Q: A loop tyrosine lies amid the binding site on our target, ribosomal large subunit pseudouridine synthase E from Xanthomonas axonopodis pv. citri. The binder is a 65-residue minibinder.

Target: MLVLLNKPYGVLSQFSDRSQPPKRTLAEFGLPPDVYAAGRLDHDSEGLLVLTDDGALAHRLTDPRHKQPKTYWVQVEGAPQAEHLQALRDGVALNDGPTRPAQVRMLDPAPQLWPRDPPVRVRKTVPDAWLELQITEGRNRQVRRMTAAVGLPTLRLVRVAIGDWRLDALAPGQWRAEATTNARPSRSRR

Starting binder: DLERFGNAAFKFLKESERKMKKATVENFEKWLKEEGYSEEDIKEFLKEYKEFVKNADDLMPFAIK

Co-folded model of the target and the binder:
């Protein structure tokens, strides 16, 4: 079984937490029993998280030899120019090595997304913009580091797709089951 | 056999996350021995798991640190 969740901001990509004070986890969304996240999103990221109860499928999804492209919508601070987009496409130098080539485009008008809770803090005197960024790797906080490296710090980050799996109409905290070649269809929670 | 590896590795990762334990290569080897895997399987699965952890990215399960 494959499950797609829209992970809200401020939720850990795991079912357990011993933090003090406690952090929100995946346990609050009523996910099907025995599913495990086949990936993660940062606590301060939102959007598509894939879960499964099938370990062979989880391995195929996460195997570095068969990495799926990941599509992000990122709100950046600043006014992106063609040179910024081209630098992101070509790859940027990070402390753990240059990034692979990426696909990048402006999202204009801004995407229609659910409001973030808590709201994104933006500076009144500084412009912001939205980019679509598709990458084939996922180093720690990579999109944030990439945009920072070109002078466009990230304000909000949403993963909208992994390969052909997309959020579509999922609201924050909602999930649906997806059919796979080896999985039976199941009803979505809603 | 990558399918058998996938099933073992993700069972270990799920149990490690539930127990709040680090999913290190050393802990995977210990877990494989406790689960009764053959020495041949342990050798093969550790080779695969080392590559998996070495190339970890944001599609990796939490707790591999």

What kind of evidence do we have?

A: All structures and binding outcomes here are computed, not measured. Each variant is compared with the baseline, the best design so far. Mutations are always in the binder.

Q: N7 in helix 1 hydrogen-bonds to the backbone of target A56, while loop residue A63 has no steady partner. Do N7Q and A63F make the binder less effective?

A: No, it is predicted to be about equally effective, and the baseline stays. Q7 loses the hydrogen bond and only grazes target G55 and A56, while F63 brushes target Q14. That bond seems dispensable.

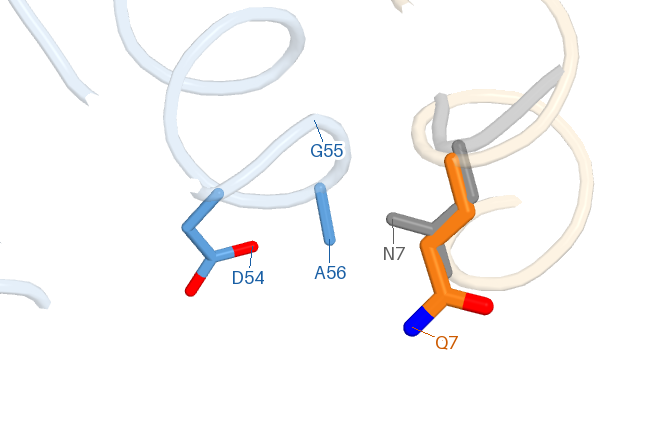
N7Q near target G55 and A56, with the old side chain gray, the new one orange and target residues blue. In every panel, a dashed line is a polar contact in that particular model; a bond that most other predictions lack is treated as absent in the text.

Q: F10 in helix 1 rests against target G55, A58 and H59. Tell me if F10Y with N7I compromises binding.

A: No, predicted binding is intact, though neither is kept. Y10 adds contact with target Y36 and a hydrogen bond to target T62, while I7 hardly touches. The new bond may merely repay the cost of taking a hydroxyl out of water.

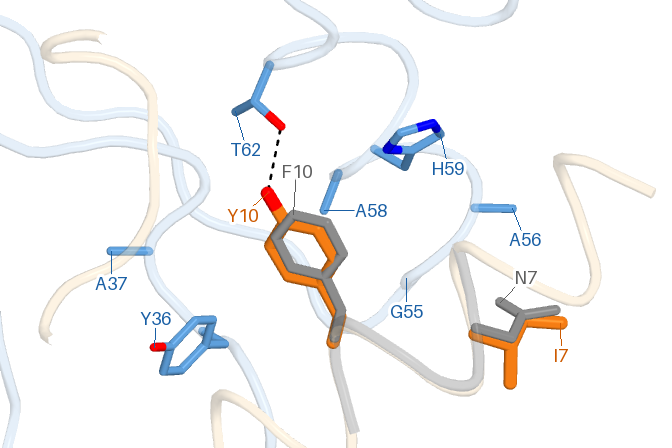
F10Y and N7I with target Y36, A56, H59 and T62.

Q: In helix 1, F5 touches target H59, and E17 meets target Q14, F15 and Y36, bonding to the F15 and S16 backbone. With F5T and E17L, does the binder hold on differently?

A: Not really; the modelled hold is much the same, so the baseline stands. Both positions lose their contacts, but the binder sits differently, which may compensate.

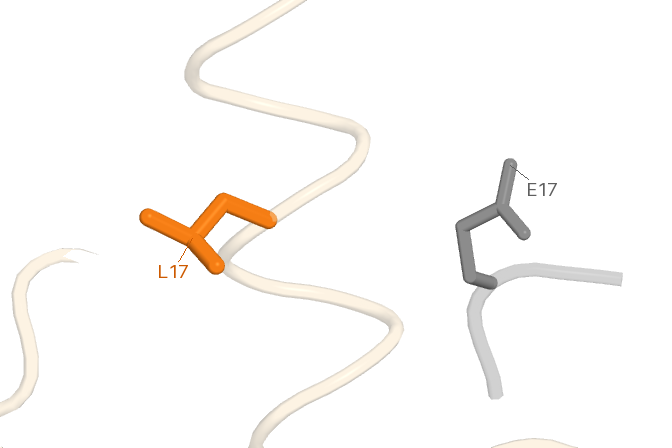
E17L, with the old binder laid onto the new pose.

Q: E3 in helix 1 leans on target A56. Is E3D, together with N7Q, a downgrade?

A: No, a predicted upgrade, and it becomes the baseline. D3 still meets target A56, and Q7 again only skims the surface. The contacts don't explain the gain.

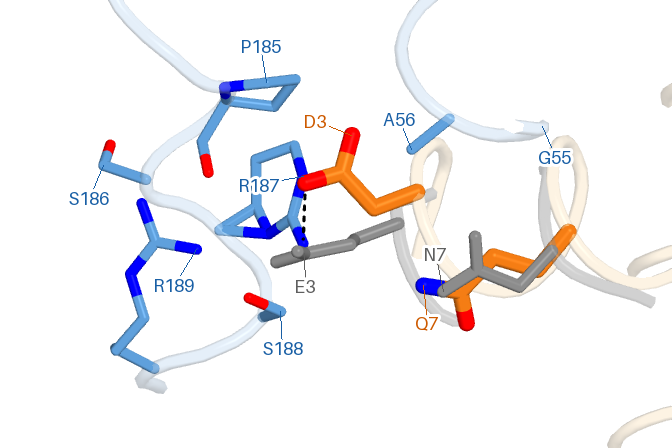
E3D and N7Q with target G55, A56 and P185 through R189.

Q: Loop residue L59 touches target T62. Does L59D, paired with A63F, weaken or strengthen the association?

A: Neither, by prediction, so both are dropped. The pose shifts, and D59 forms salt bridges with target K70 and R159 and hydrogen bonds with target R40, Y72 and G138. F63 finds no partner. Binder F10 leaves target A58 and H59, perhaps cancelling the gains.

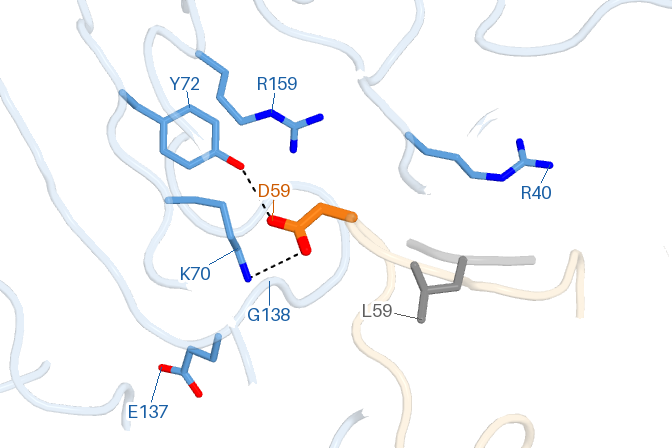
L59D near target K70, Y72 and R159, with the old binder laid onto the new pose.

Q: N55 in helix 3 lies against target P64. If we pair L59D with N55H instead, should we expect improvement?

A: Yes, a slight one is expected, and both carry forward. H55 stays on target P64, while D59 takes over the salt bridges to target K70 and R159 from binder D58. An acid suits that basic patch, but exchanging one for another may add little.

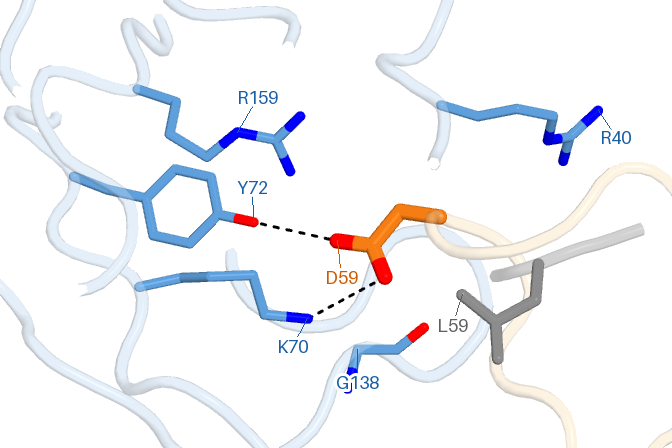
L59D near target K70 and R159, with the old binder overlaid on the new pose.

Q: E48 in helix 3 pairs with target R65, and D59 has those salt bridges. Do E48D and D59T render the binder less effective?

A: Yes, less effective in the prediction. The shorter D48 loses target R65, and T59 moves to target R40, L41 and D42. Lost charge pairing is a plausible cause, though the two effects can't be separated.

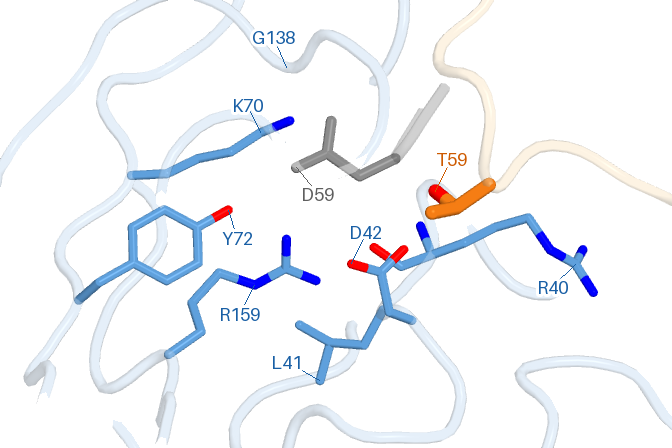
D59T with target R40, D42, K70 and R159.

Q: K19 in helix 1 grazes target R18, and loop residue M20 lies on target S16 and R18. Tell me whether K19D with M20E compromises binding.

A: Yes, predicted binding suffers. E20 gains a salt bridge to target R18, but D19 has no steady contact, binder K14 loses its salt bridge to target D34, and binder F10 leaves target H59. Those losses may outweigh the new pair.

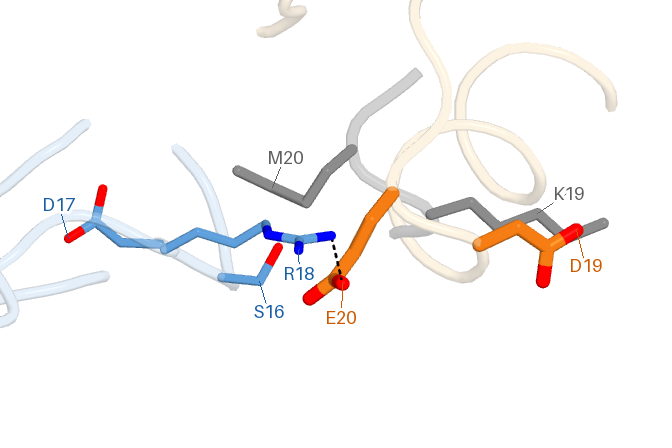
M20E and K19D beside target S16, D17 and R18.

Q: Loop residue A23 and helix 3 residues I42 and V53 make no lasting target contact. With A23G, I42K and V53I, does the hold change?

A: Yes, the binder is predicted to hold on far better, and this becomes the baseline. The new residues still don't engage the target. Elsewhere, binder P61 settles onto target A37 and G39 and binder F62 onto target Y36, while binder E48 loses target R65. A subtle change in the fold may seat that loop better, but no single mutation can be credited.

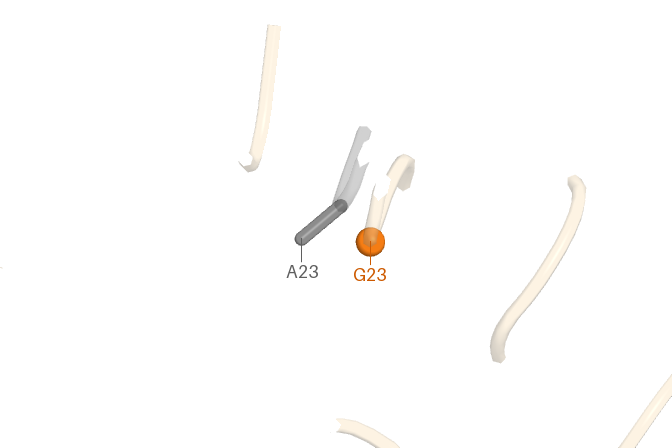
A23G in the binder.

Q: K14 in helix 1 touches target Y36 and holds target D34 by a salt bridge and a bond to its backbone. Loop residue D57 pairs with target K67 and touches target G138. Is K14D with D57Q a downgrade?

A: Yes, a predicted downgrade. D14 retains only target Y36, and Q57 bonds to the target G138 backbone but loses its salt bridge. Charge matching probably matters, since an acid at 14 cannot pair with target D34.

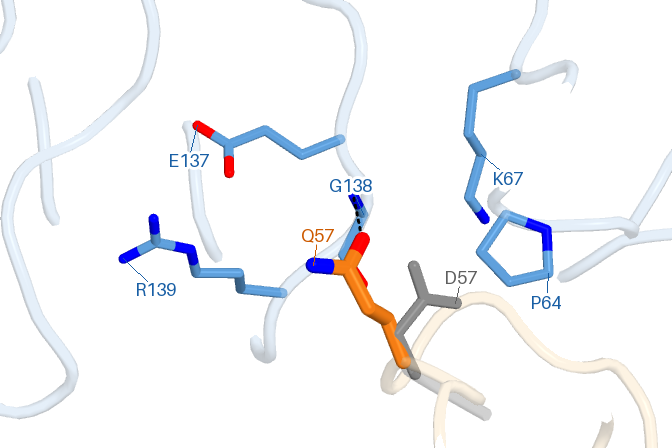
D57Q with target K67 and G138.

Q: Loop residue P61 sits on target A37 and G39. Does P61F, with K14W at the target D34 contact, weaken or strengthen the association?

A: It weakens the modelled association. W14 spreads over target Y36, T52, D53, G55 and A58 but gives up D34, and F61 only brushes target R40. Extra bulk apparently cannot replace the charge pair and the proline's fit.

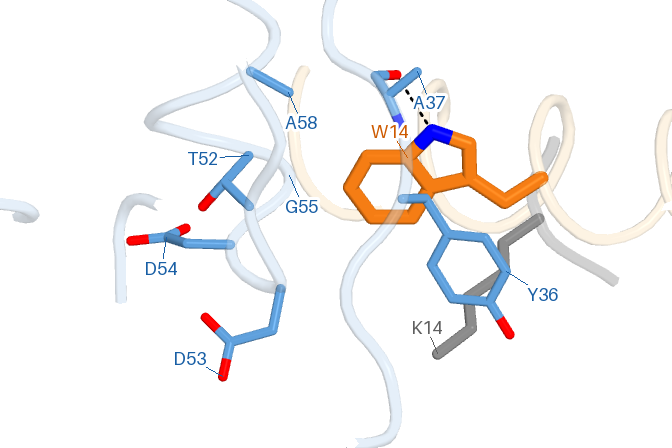
K14W with target Y36, T52, D53, G55 and A58.

Q: L2 in helix 1 skims target H59, while K50 in helix 3 and A63 have no steady partners. Should we expect improvement from L2E, K50E and A63F?

A: No, expect a large decline. None of the new residues engages the target, while binder D3 loses its salt bridge to target R60 and binder K14 loses contacts with target D34. The added negative charge might contribute, but the cause is unclear.

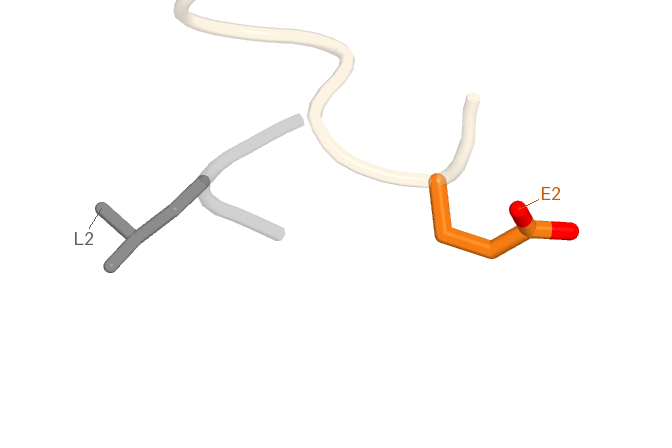
L2E, with the old binder laid onto the new pose.

Q: M20 lies along target S16, D17 and R18. Does M20W, with P61N at the target A37 and G39 contact, make the binder less effective?

A: Yes, far less effective by prediction. W20 keeps the same partners, but the pose shifts and N61 merely grazes target N140. Losing the rigid proline may unseat the loop, though the bulky tryptophan could contribute.

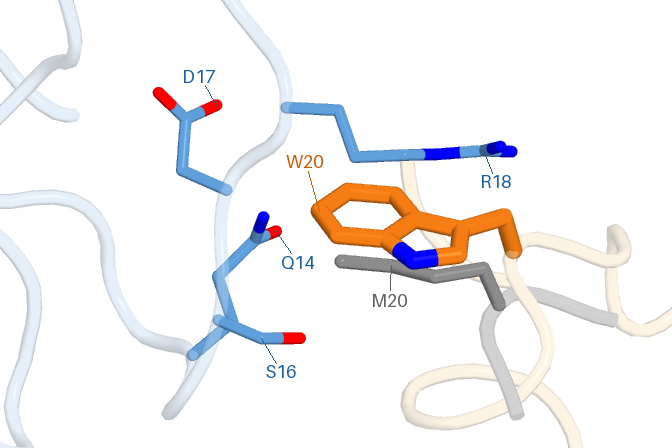
M20W beside target S16, D17 and R18.

Q: F5 touches target H59, the binder's own R18 in helix 1 brushes target S16 and D34, and loop residue F62 rests on target Y36. Tell me if F5L, R18L and F62L compromise binding.

A: Yes, predicted binding is badly compromised. L5 keeps target H59 and L18 still skims target S16. L62 leaves target Y36, bonding through its backbone to target R40, and binder F10 loses target H59. Reduced aromatic packing may be part of the cost.

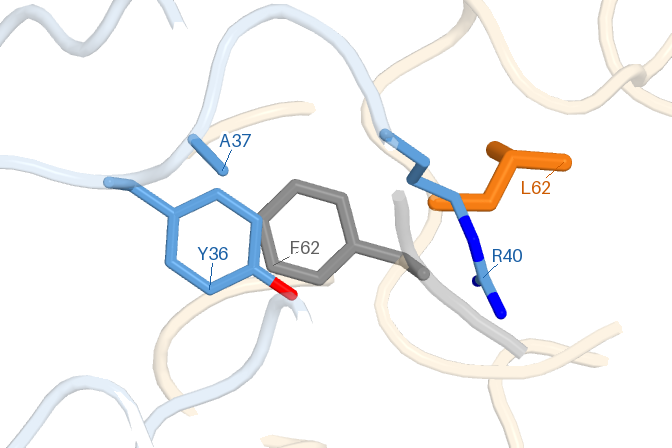
F62L with target Y36, A37 and R40.

Q: Q7 grazes target G55 and A56. Loop residue D58, though near acidic target D42, pairs with target R40 and bonds through its backbone to target R40 and G138. Do Q7T and D58L change the hold?

A: Yes, the modelled binder loses much of its hold. T7 behaves like Q7, while L58 retains only the packing against target R139 and N140. Losing that polar network is the likeliest reason.

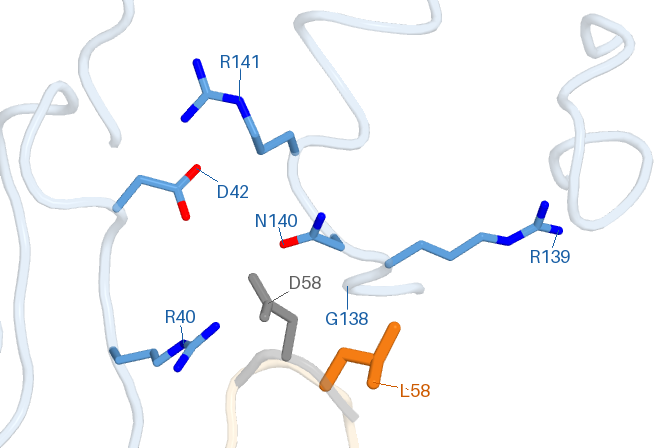
D58L with target R40, D42, G138, R139 and N140.

Q: What about R18H, D57F and D58H, replacing that lightly engaged arginine and the acids paired with target K67 and R40? Is that a downgrade?

A: Yes, a large predicted downgrade. The binder can't be placed reliably, so its contacts are unknown. Removing both acids plausibly spoils the match to this basic surface.

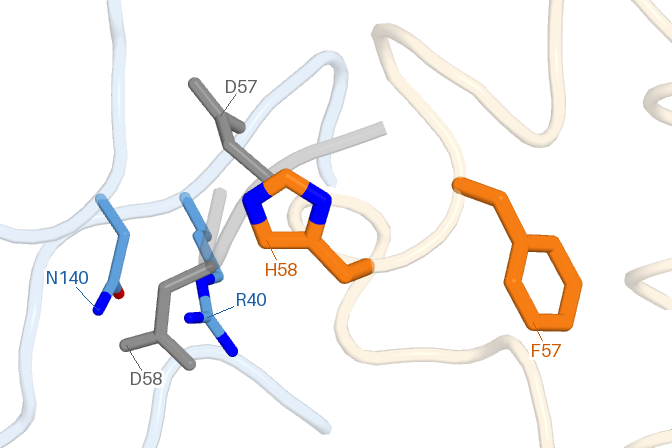
D58H and D57F near target R40 and N140, with the old binder laid onto the new pose.

Q: L2 brushes target H59, K14 holds target D34 and Y36, and D59 now pairs with target K67 and K70. Do L2Y, K14I and D59E weaken or strengthen the association?

A: They are predicted to weaken it. Y2 reaches target A56, R184 and R187, and E59 keeps both salt bridges while adding target R159. However, I14 loses target D34 and binder D3 loses target R60, which may outweigh the additions.

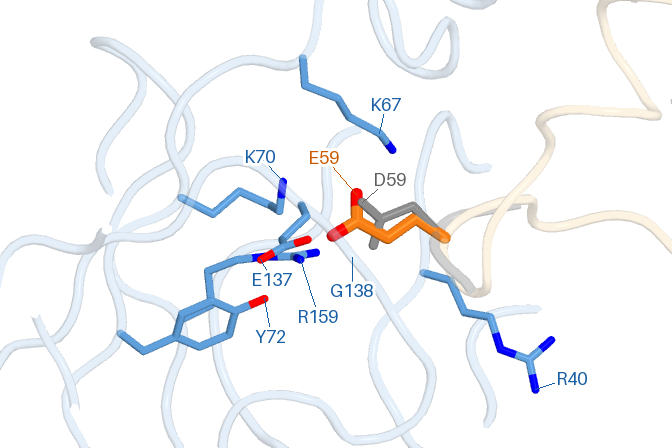
D59E with target K67, K70 and R159.

Q: H55 lies against target P64 and R65, and D59 has its lysine partners. If H55N and D59L restore the starting residues, should we expect improvement?

A: No, expect a steep decline. The pose shifts, N55 keeps target P64 but loses R65, and L59 trades its salt bridges for contact with target T62. Leucine seems a poor match for the lysines, though its effect isn't isolated.

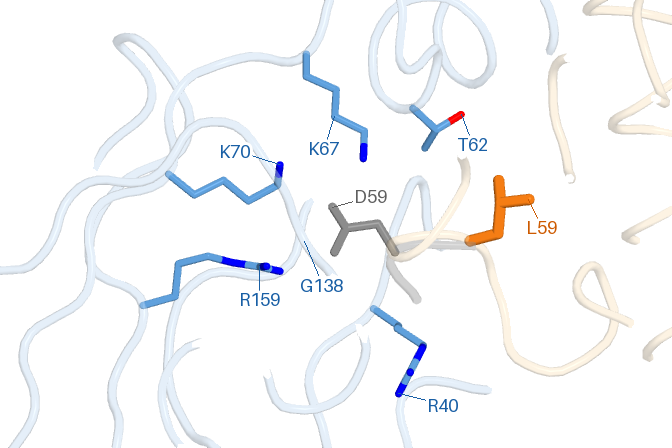
D59L with target T62, K67 and K70.

Q: Binder R18 skims target S16 and D34, and P61 rests on target A37 and G39. Do R18L and P61Q leave the binder less effective?

A: Yes, far less effective in the prediction. Neither new residue holds a target contact, and binder M20 and D58 lose some packing. Again, the proline may be shaping the loop, although it never changes alone.

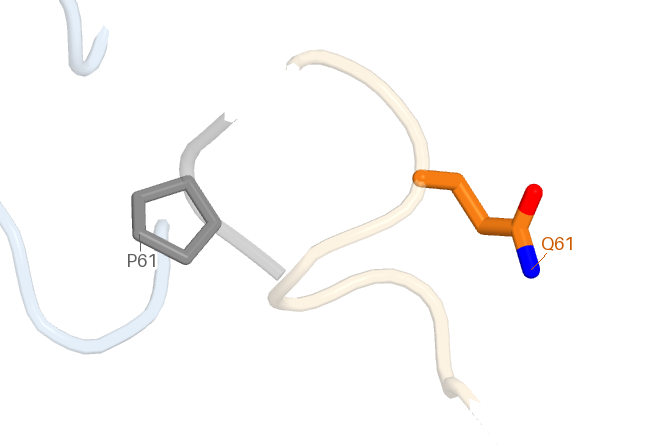
P61Q, with the old binder laid onto the new pose.

Q: Which design comes out best overall?

A: The one carrying E3D, N7Q, A23G, I42K, V53I, N55H and L59D. It is predicted to bind far better than the start, with a confidently modelled interface.

Final binder: DLDRFGQAAFKFLKESERKMKKGTVENFEKWLKEEGYSEEDKKEFLKEYKEFIKHADDDMPFAIK

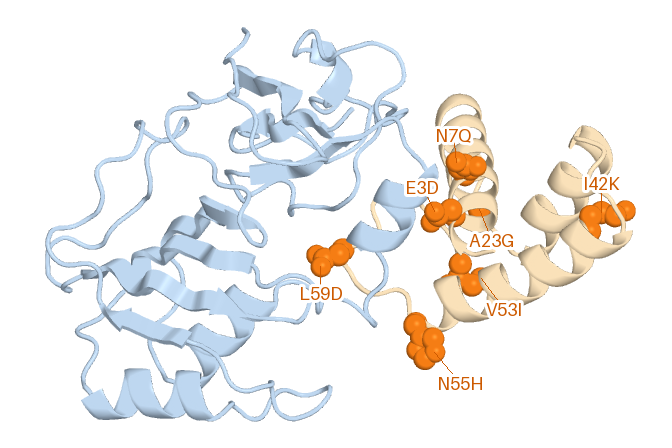
The final complex, with the target pale blue, the binder pale orange and side chains that differ from the start as orange spheres.

Q: So what does this target want from a binder?

A: The predictions favor an acidic binder loop against the target's basic residues: D57 with K67, D58 with R40, and D59 with K67 and K70. Just beyond, they favor a compact proline at 61 on target A37 and G39, and an aromatic ring at 62 on target Y36.

In helix 1, they favor a positive side chain at 14 for target D34, and accept phenylalanine or tyrosine at 10 between target Y36 and H59. Binder D3 pairs with target R60, M20 covers target S16 through R18, F52 meets target H59 and T62, and H55 meets target P64 and R65. Position 7 looks tolerant, while positions without target contact can matter greatly.

Since the mutations come in groups, these preferences are inferences. The predictions argue against removing the loop's acids, replacing binder K14, P61 or F62, or adding bulk or charge at the expense of existing contacts.